Interviewer: The target is a YwqK family antitoxin from Nocardiopsaceae: MRRIDAEDLDLLEETGAVLRGRGFTGRVVETEETGVTARTFVNGVASGPDIAWNSDGRVVSLGNLATGGLPVGPSHHWDAEGRLVFEYVNDVSGNHRLSLRWDTEGRLVSEERHRAQFGRFDPATGEQRPAPWL

The starting binder is a nanobody: QVQLVESGGALVQPGGSLRLSCAASGFDVEFYLMRWYRQAPGKEREWVAGMGRSDGKTSYEDSVKGRFTISRDDARNTVYLQMNSLKPEDTAVYYCNVKYYRDYWGQGTQVTVSS

Predicted structure:
């Protein structure tokens, strides 16, 4: 997979990347104030793995983006000591389904569940829809 | 829905102090890069301070090091900027930012440092 630093792109937005007039395909690496991130693009559109490291080089965030930059599946968050502390799960339509939190001894201390009916995307058609409460 | 609301901006004399607040909703501030930016009239928006994802590590623009402190209260889902030893050149609109799946910005809060 091709890798490029964000500063070498012609255009970088959160969900769009362009190099030499074309949509970039590959991994875009960005240096942040407190670490490094890598976001995956396909034909200039954010899609795939999204990873963050802290300044010590430890992974602190790992997730996946659906086409258009919305989260899909599990996202994992670690503390500075490498302990898993939080998991956030979205379904394939971008709907939030689950949040889990663990303490430093690995005990589950919080669990929140959410039904898919609060989705941004229609699971049958894939079209974006207004929230039903609006 | 991600929302950031800044408050605490005021008129202060040089050498004074202010504490800015950024109340967040729609995500947990603990797990995302939270930043403060500022924009003076006629100038580009500039980064001021950042707080790292999960580990809480901080970083600062050189001209504010030792004077400004970014912090957060995870229980209140709020990020703060403590500004001490304020100078006229700190006059700006201050913005809270999160790098969630996109950059989100608050409306800004005005800080004016003048005698």
């Amino acid at each position: 997979m091709r890798r490029i630093d964000a500063e070498d792109l012609d255009l970088l937005e959160e969900t769009g990347a362009v190099l030499r007039g074309r949509g970039f395909t590959g991994r875009v690496v960005e240096t942040e104030e407190t670490g490094v991130t890598a976001r995956t693009f396909v034909n200039g559109v954010a899609s795939g793995p999204d990873i963050a490291w802290n300044s010590d080089g430890r992974v602190v965030s790992l997730g996946n983006l659906a086409t258009g930059g919305l989260p899909v599946g599990p996202s994992h968050h670690w503390d500075a000591e490498g302990r898993l502390v939080f998991e956030y799960v979205n379904d394939v339509s971008g709907n939030h389904r689950l949040s889990l939190r663990w303490d430093t001894e690995g005990r589950l201390v919080s669990e929140e569940r959410h039904r898919a009916q609060f989705g941004r995307f229609d699971p049958a058609t894939g079209e974006q829809r207004p929230a039903p409460w609006l | 829905q991600v929302q950031l609301v800044e408050s605490g901006g005021a008129l202060v004399q040089p050498g004074g102090s202010l504490r800015l607040s950024c109340a967040a909703s729609g995500f947990d501030v603990e797990f995302y890069l939270m930043r403060w930016y500022r924009q003076a009239p006629g100038k580009e928006r500039e980064w001021v301070a950042g707080m790292g994802r999960s580990d809480g590590k901080t970083s600062y623009e050189d001209s504010v090091k030792g004077r400004f402190t970014i912090s957060r209260d995870d229980a209140r889902n709020t990020v703060y900027l403590q500004m001490n030893s304020l100078k006229p050149e700190d006059t700006a609109v201050y913005y809270c930012n999160v790098k969630y799946y996109r950059d989100y910005w608050g409306q800004g809060t005005q800080v004016t440092v003048s005698s």

Numbering runs sequentially along each chain, with no antibody scheme. What is the site like?

Designer: It is mostly strands, edged by loops. The binder's Phe31, in CDR1, rests on target His77 and Phe86, and its Tyr101, in CDR3, on target Leu65 and Pro71. Binder Arg35, Arg53 and Lys99 form salt bridges with an acidic patch of target Glu30, Glu32 and Glu33. All structures and outcomes here are predictions, with no affinity measurements behind them.

Interviewer: What does T58Q do in CDR2?

Designer: Predicted binding is improved, making this the current lead. Thr58 grazes target Thr34, while glutamine has no lasting contact. Elsewhere, binder Phe31 gains target Val85 and Tyr32 gains target His77, though Arg35 and Asp55 lose some contacts. Any benefit seems indirect.

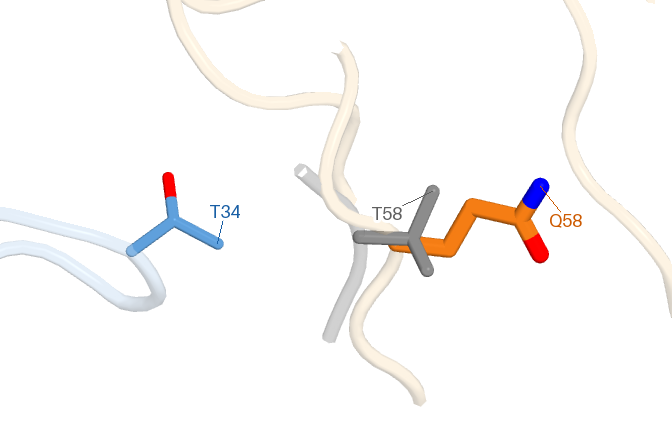
T58Q near target Thr34, with the old side chain gray, the new one orange and target residues blue. In every panel, a dashed line is a polar contact in that particular model; the text goes by what most predictions agree on, which may be fewer bonds.

Interviewer: And R102G in CDR3?

Designer: Predicted affinity falls sharply. Arg102 only brushes target Glu14, yet with glycine no reliable pose emerges. Losing a positive charge near that acid, or loosening the loop, could be responsible.

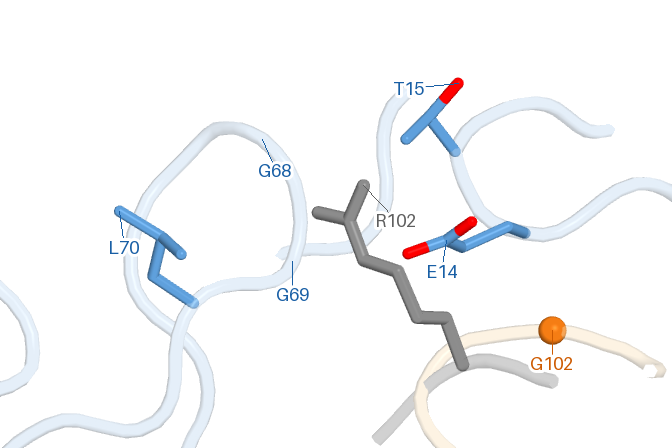
R102G with target Glu14, Thr15 and Leu70.

Interviewer: How about D55Q/Y100V?

Designer: A large predicted loss. In the current lead, CDR2's Asp55 lightly meets target Asn54, Ser55 and Ala80, and CDR3's Tyr100 hydrogen-bonds to target Tyr88. Valine's side chain cannot make that bond, but the variant's placement is uncertain and neither swap can be singled out.

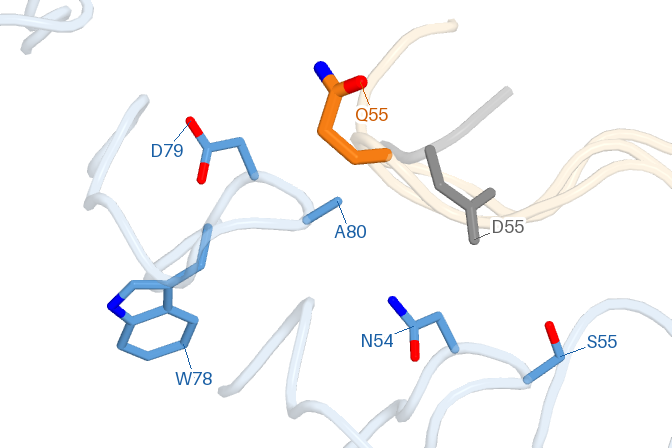
D55Q with target Asn54, Ser55 and Ala80.

Interviewer: What happens with K57L in CDR2?

Designer: It is far less likely to bind, by the model. Lys57 lies against target Thr34, hydrogen-bonds to Ser55 and pairs with Asp56. Leucine gives no dependable pose, probably because this polar loop suits an amine better than a hydrocarbon.

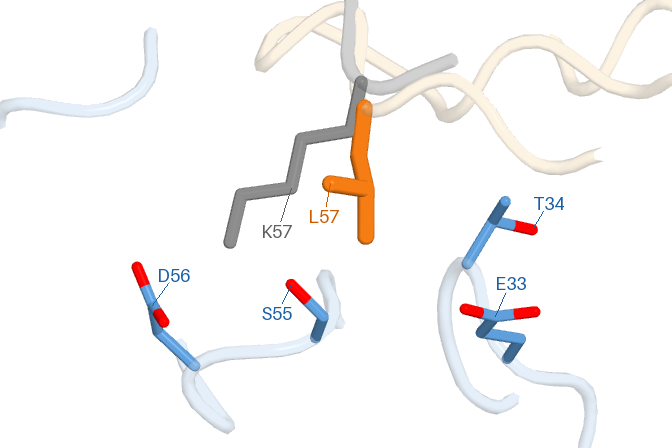
K57L with target Thr34, Ser55 and Asp56.

Interviewer: And D103N in CDR3?

Designer: Predicted affinity rises, and the swap joins T58Q in the current lead. Asp103 puts a negative charge beside target Glu14. Asparagine is about the same size but neutral, and it nestles against that glutamate, hydrogen-bonding through side chain and backbone. Repulsion apparently gives way to attraction.

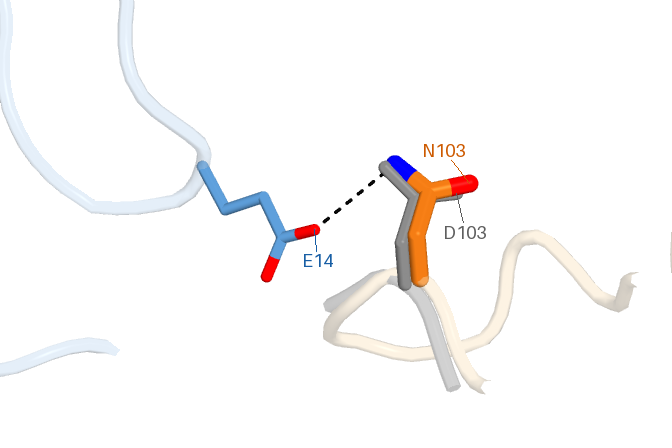
D103N beside target Glu14.

Interviewer: What about G52N/S54F in CDR2?

Designer: Predicted binding is greatly reduced, with no convincing pose. The binder's Gly52 just reaches target Thr34, while its Ser54 touches target Val60 and hydrogen-bonds to the Trp78 backbone. Both replacements add bulk, and phenylalanine removes the hydroxyl, so either could be at fault.

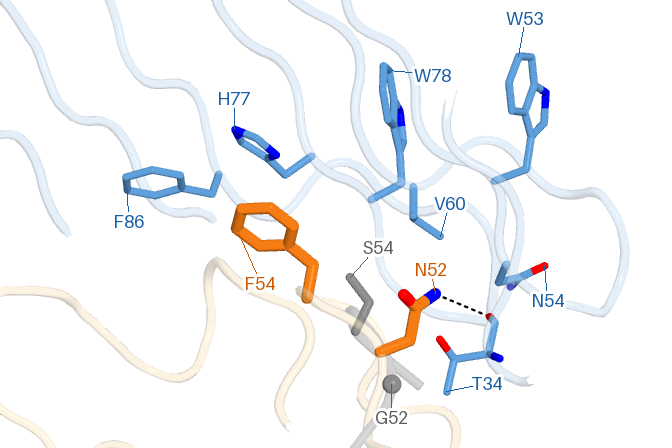
G52N/S54F with target Thr34, Val60 and Trp78.

Interviewer: And G52H by itself?

Designer: That brings a large predicted loss. Glycine's faint contact with target Thr34 explains little, and the histidine variant cannot be placed reliably. The position may lack room for a larger residue or need glycine's backbone freedom.

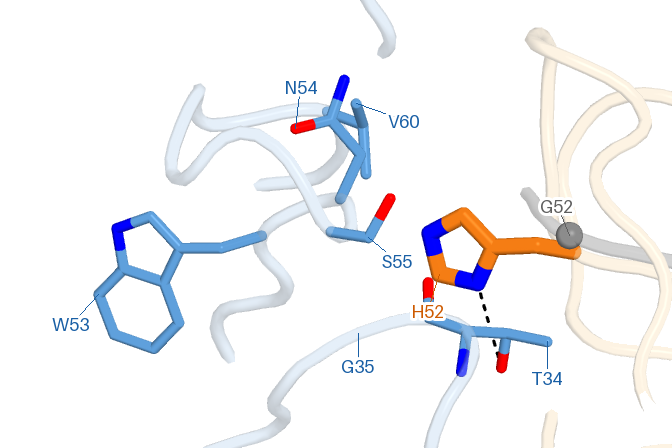
G52H with target Thr34, Asn54 and Val60.

Interviewer: How does G26Y/D28K fare in CDR1?

Designer: It is more likely to bind, by the model, and both swaps enter the current lead. Gly26 has no stable contact, whereas tyrosine leans on target His96 and makes hydrogen bonds involving each residue's backbone. Asp28's salt bridge to target Arg101 disappears, but lysine lies along target Phe86 and bonds through its backbone to Tyr88. Binder Tyr32 and Tyr100 lose their bonds to that tyrosine. The new contacts seem to outweigh the losses, though the credit cannot be divided.

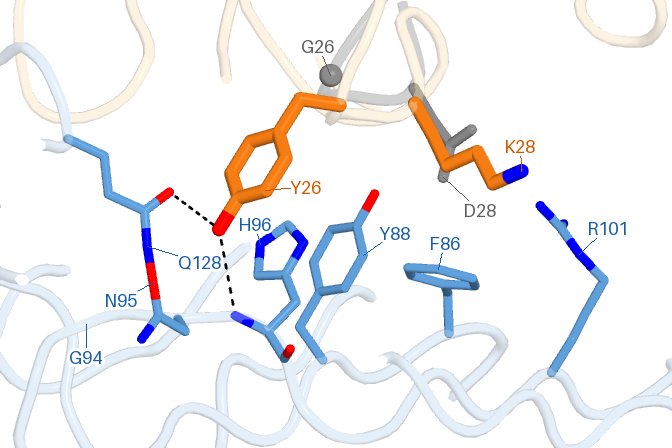
G26Y/D28K with target Phe86, Tyr88, His96 and Arg101.

Interviewer: What of F31V/R53Y?

Designer: Predicted affinity falls steeply. In CDR1, the smaller Val31 keeps target His77 and Phe86 but misses Val85. In CDR2, Tyr53 retains target Ala52 and Val60 and adds Ser61, but loses arginine's salt bridge to Glu32. Binder Arg35 switches from target Glu33 to Glu32, and binder Leu33 leaves both for target Thr34. This design alone cannot separate the swaps.

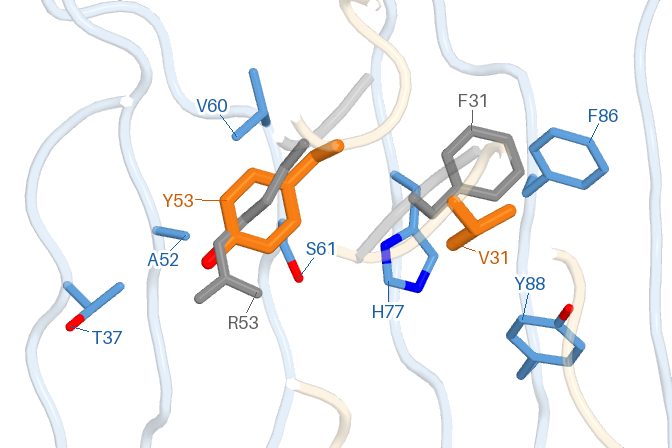
F31V/R53Y with target Ala52, Val60, His77 and Phe86.

Interviewer: And F31N?

Designer: The predicted loss is large, and no trustworthy pose remains. Phe31 covers target His77, Val85 and Phe86. A small polar amide is presumably a poor substitute on that largely nonpolar surface.

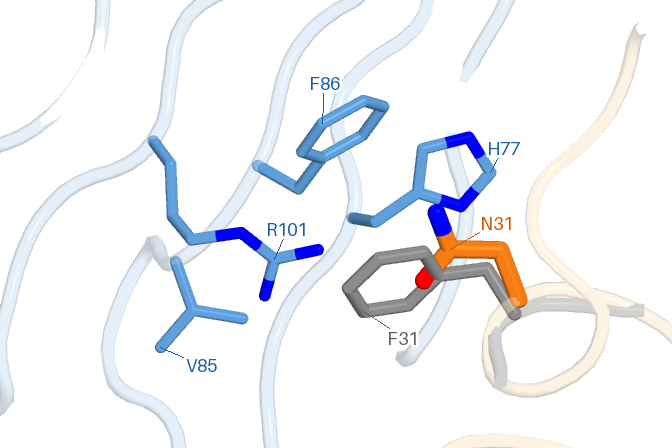
F31N laid onto the earlier pose, with target His77, Val85 and Phe86.

Interviewer: What about F31Y/S59Y?

Designer: By the model, it is much less likely to bind, and its position is unresolved. Tyrosine keeps Phe31's ring but adds a hydroxyl near target Val85 and Phe86. In CDR2, a bulky ring replaces the little Ser59 against target Glu33. Either might crowd the interface.

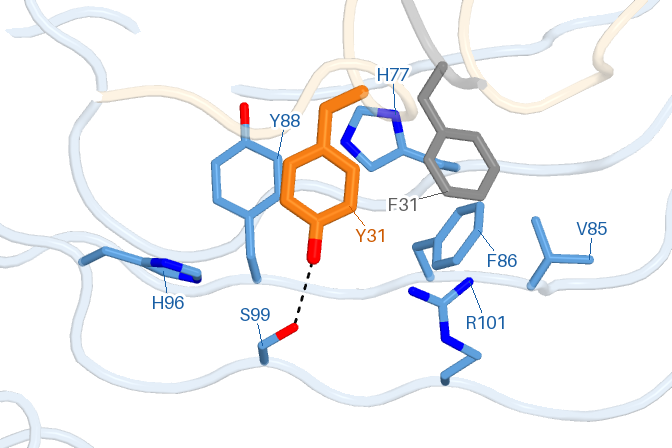
F31Y with target His77, Val85 and Phe86.

Interviewer: And Y32W/Y104V?

Designer: Predicted binding is reduced. In CDR1, Trp32 still rests on target His77 but lacks tyrosine's hydrogen bond to it. In CDR3, Val104 loses a glancing contact with target Phe121. Binder Tyr26 also loosens its hold on target His96, and Tyr101 loses its bond to target Ser75. The cost seems spread out and cannot be assigned to one swap.

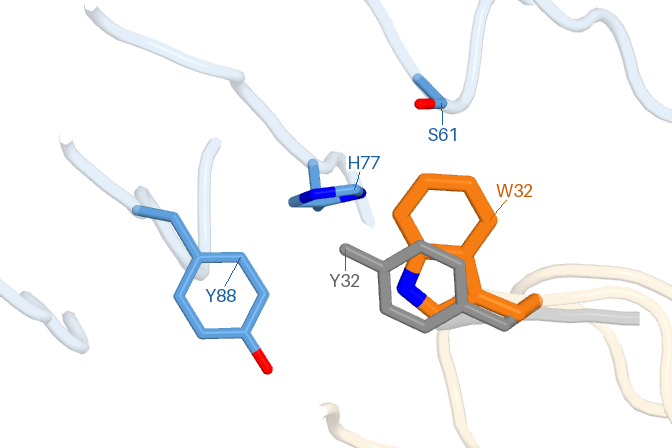
Y32W with target Ser61, His77 and Tyr88.

Interviewer: What does D55G do?

Designer: Predicted affinity drops a long way, without a credible pose. Asp55 only skims target Asn54 and Ala80, so contacts don't explain this. Aspartate may help shape CDR2.

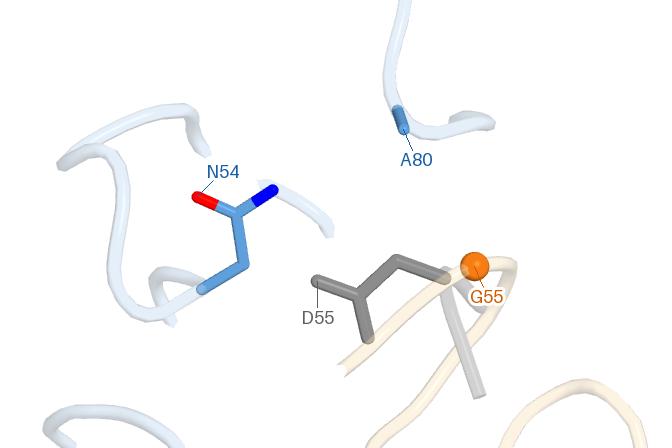
D55G laid onto the earlier pose, with target Asn54 and Ala80.

Interviewer: And Y101E in CDR3?

Designer: A heavy predicted loss. Tyr101 sits on target Leu65 and Pro71, hydrogen-bonds to Ser75 and bonds through its backbone to Arg39. Glutamate only touches target Gly69, and binder Tyr100 loses a hydrogen bond to target His96. A charged group probably cannot replace a ring on this hydrophobic patch.

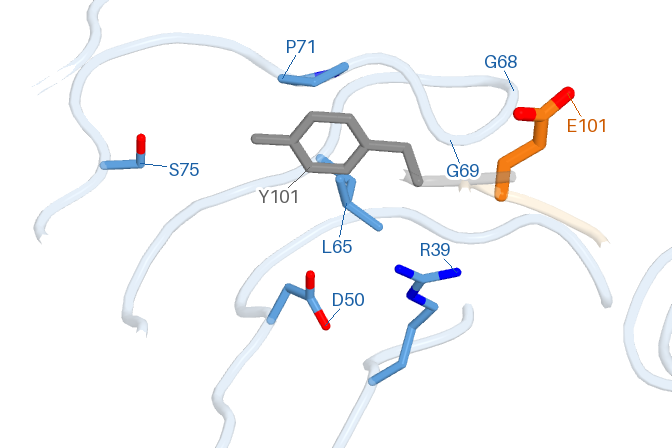
Y101E with target Arg39, Leu65, Gly69, Pro71 and Ser75.

Interviewer: How about Y26N/Y100T?

Designer: Predicted binding is sharply reduced, and the pose becomes uncertain. Both binder tyrosines hydrogen-bond to target His96, and Tyr26 also presses against it. Shorter side chains may fail to reach, but their separate effects are unknown.

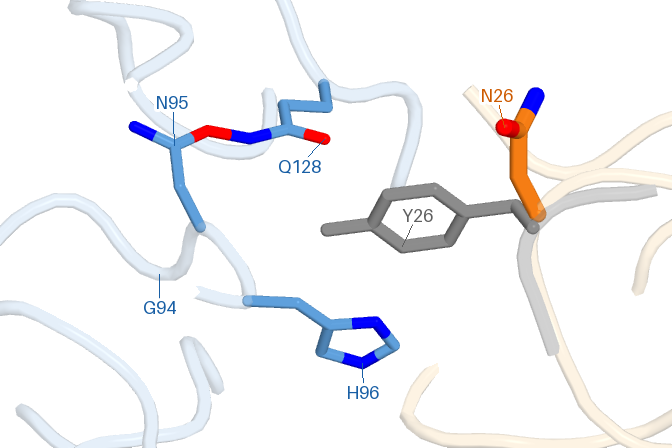
Y26N laid onto the earlier pose, with target Asn95 and His96.

Interviewer: And R53Y alone?

Designer: It is far less likely to bind, by the model. Tyrosine keeps target Ala52 and Val60 but forfeits the Glu32 salt bridge. Binder Arg35 again moves from target Glu33 to Glu32, and binder Leu33 loses both. A new bond from binder Lys99 to target Thr37 does not compensate. Arginine's charge appears to organize this patch, and R53Y could account for the F31V/R53Y result, leaving valine's effect unknown.

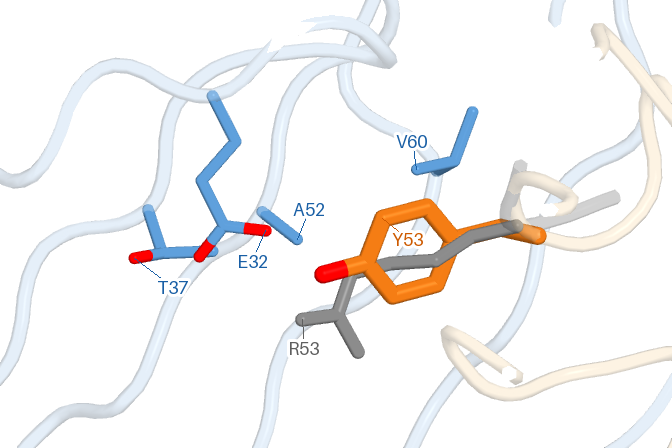
R53Y with target Glu32, Thr37, Ala52 and Val60.

Interviewer: Which design comes out best?

Designer: G26Y/D28K/T58Q/D103N, with a large predicted gain over the start and a confidently modelled interface.

Its sequence is: QVQLVESGGALVQPGGSLRLSCAASYFKVEFYLMRWYRQAPGKEREWVAGMGRSDGKQSYEDSVKGRFTISRDDARNTVYLQMNSLKPEDTAVYYCNVKYYRNYWGQGTQVTVSS

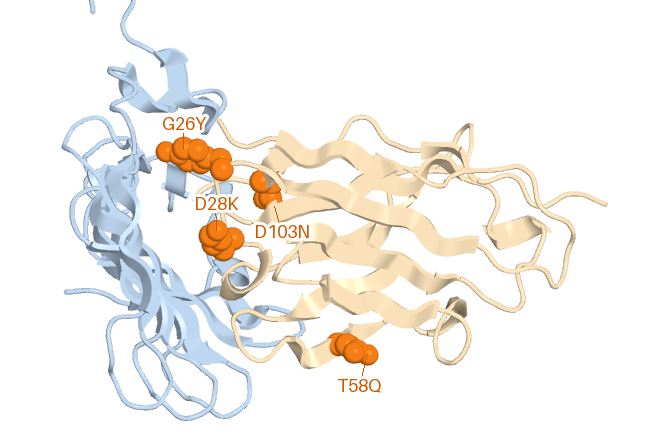
The final complex, target pale blue and binder pale orange, with changed side chains as orange spheres.

Interviewer: So what does this target want from a binder?

Designer: The predictions favor positive charges facing its acids: binder Arg35, Arg53 and Lys99 at the target's Glu30, Glu32 and Glu33 patch, and Arg102 at target Glu14, with neutral Asn103 alongside. Lys57 suits the polar loop around target Ser55.

They also favor aromatic rings: binder Phe31 over target His77, Val85 and Phe86, and Tyr101 over target Leu65 and Pro71. With evidence only from paired swaps, they support Tyr26 and Tyr100 at target His96, Tyr32 at His77 and Lys28 along Phe86. Gln58 seems to help indirectly.

They disfavor an acid at binder position 101 or 103, a small polar residue at 31, loss of the positive charge at 53, 57 or 102, and bulk at 52. Even lightly contacting residues such as Gly52 and Asp55 look best kept.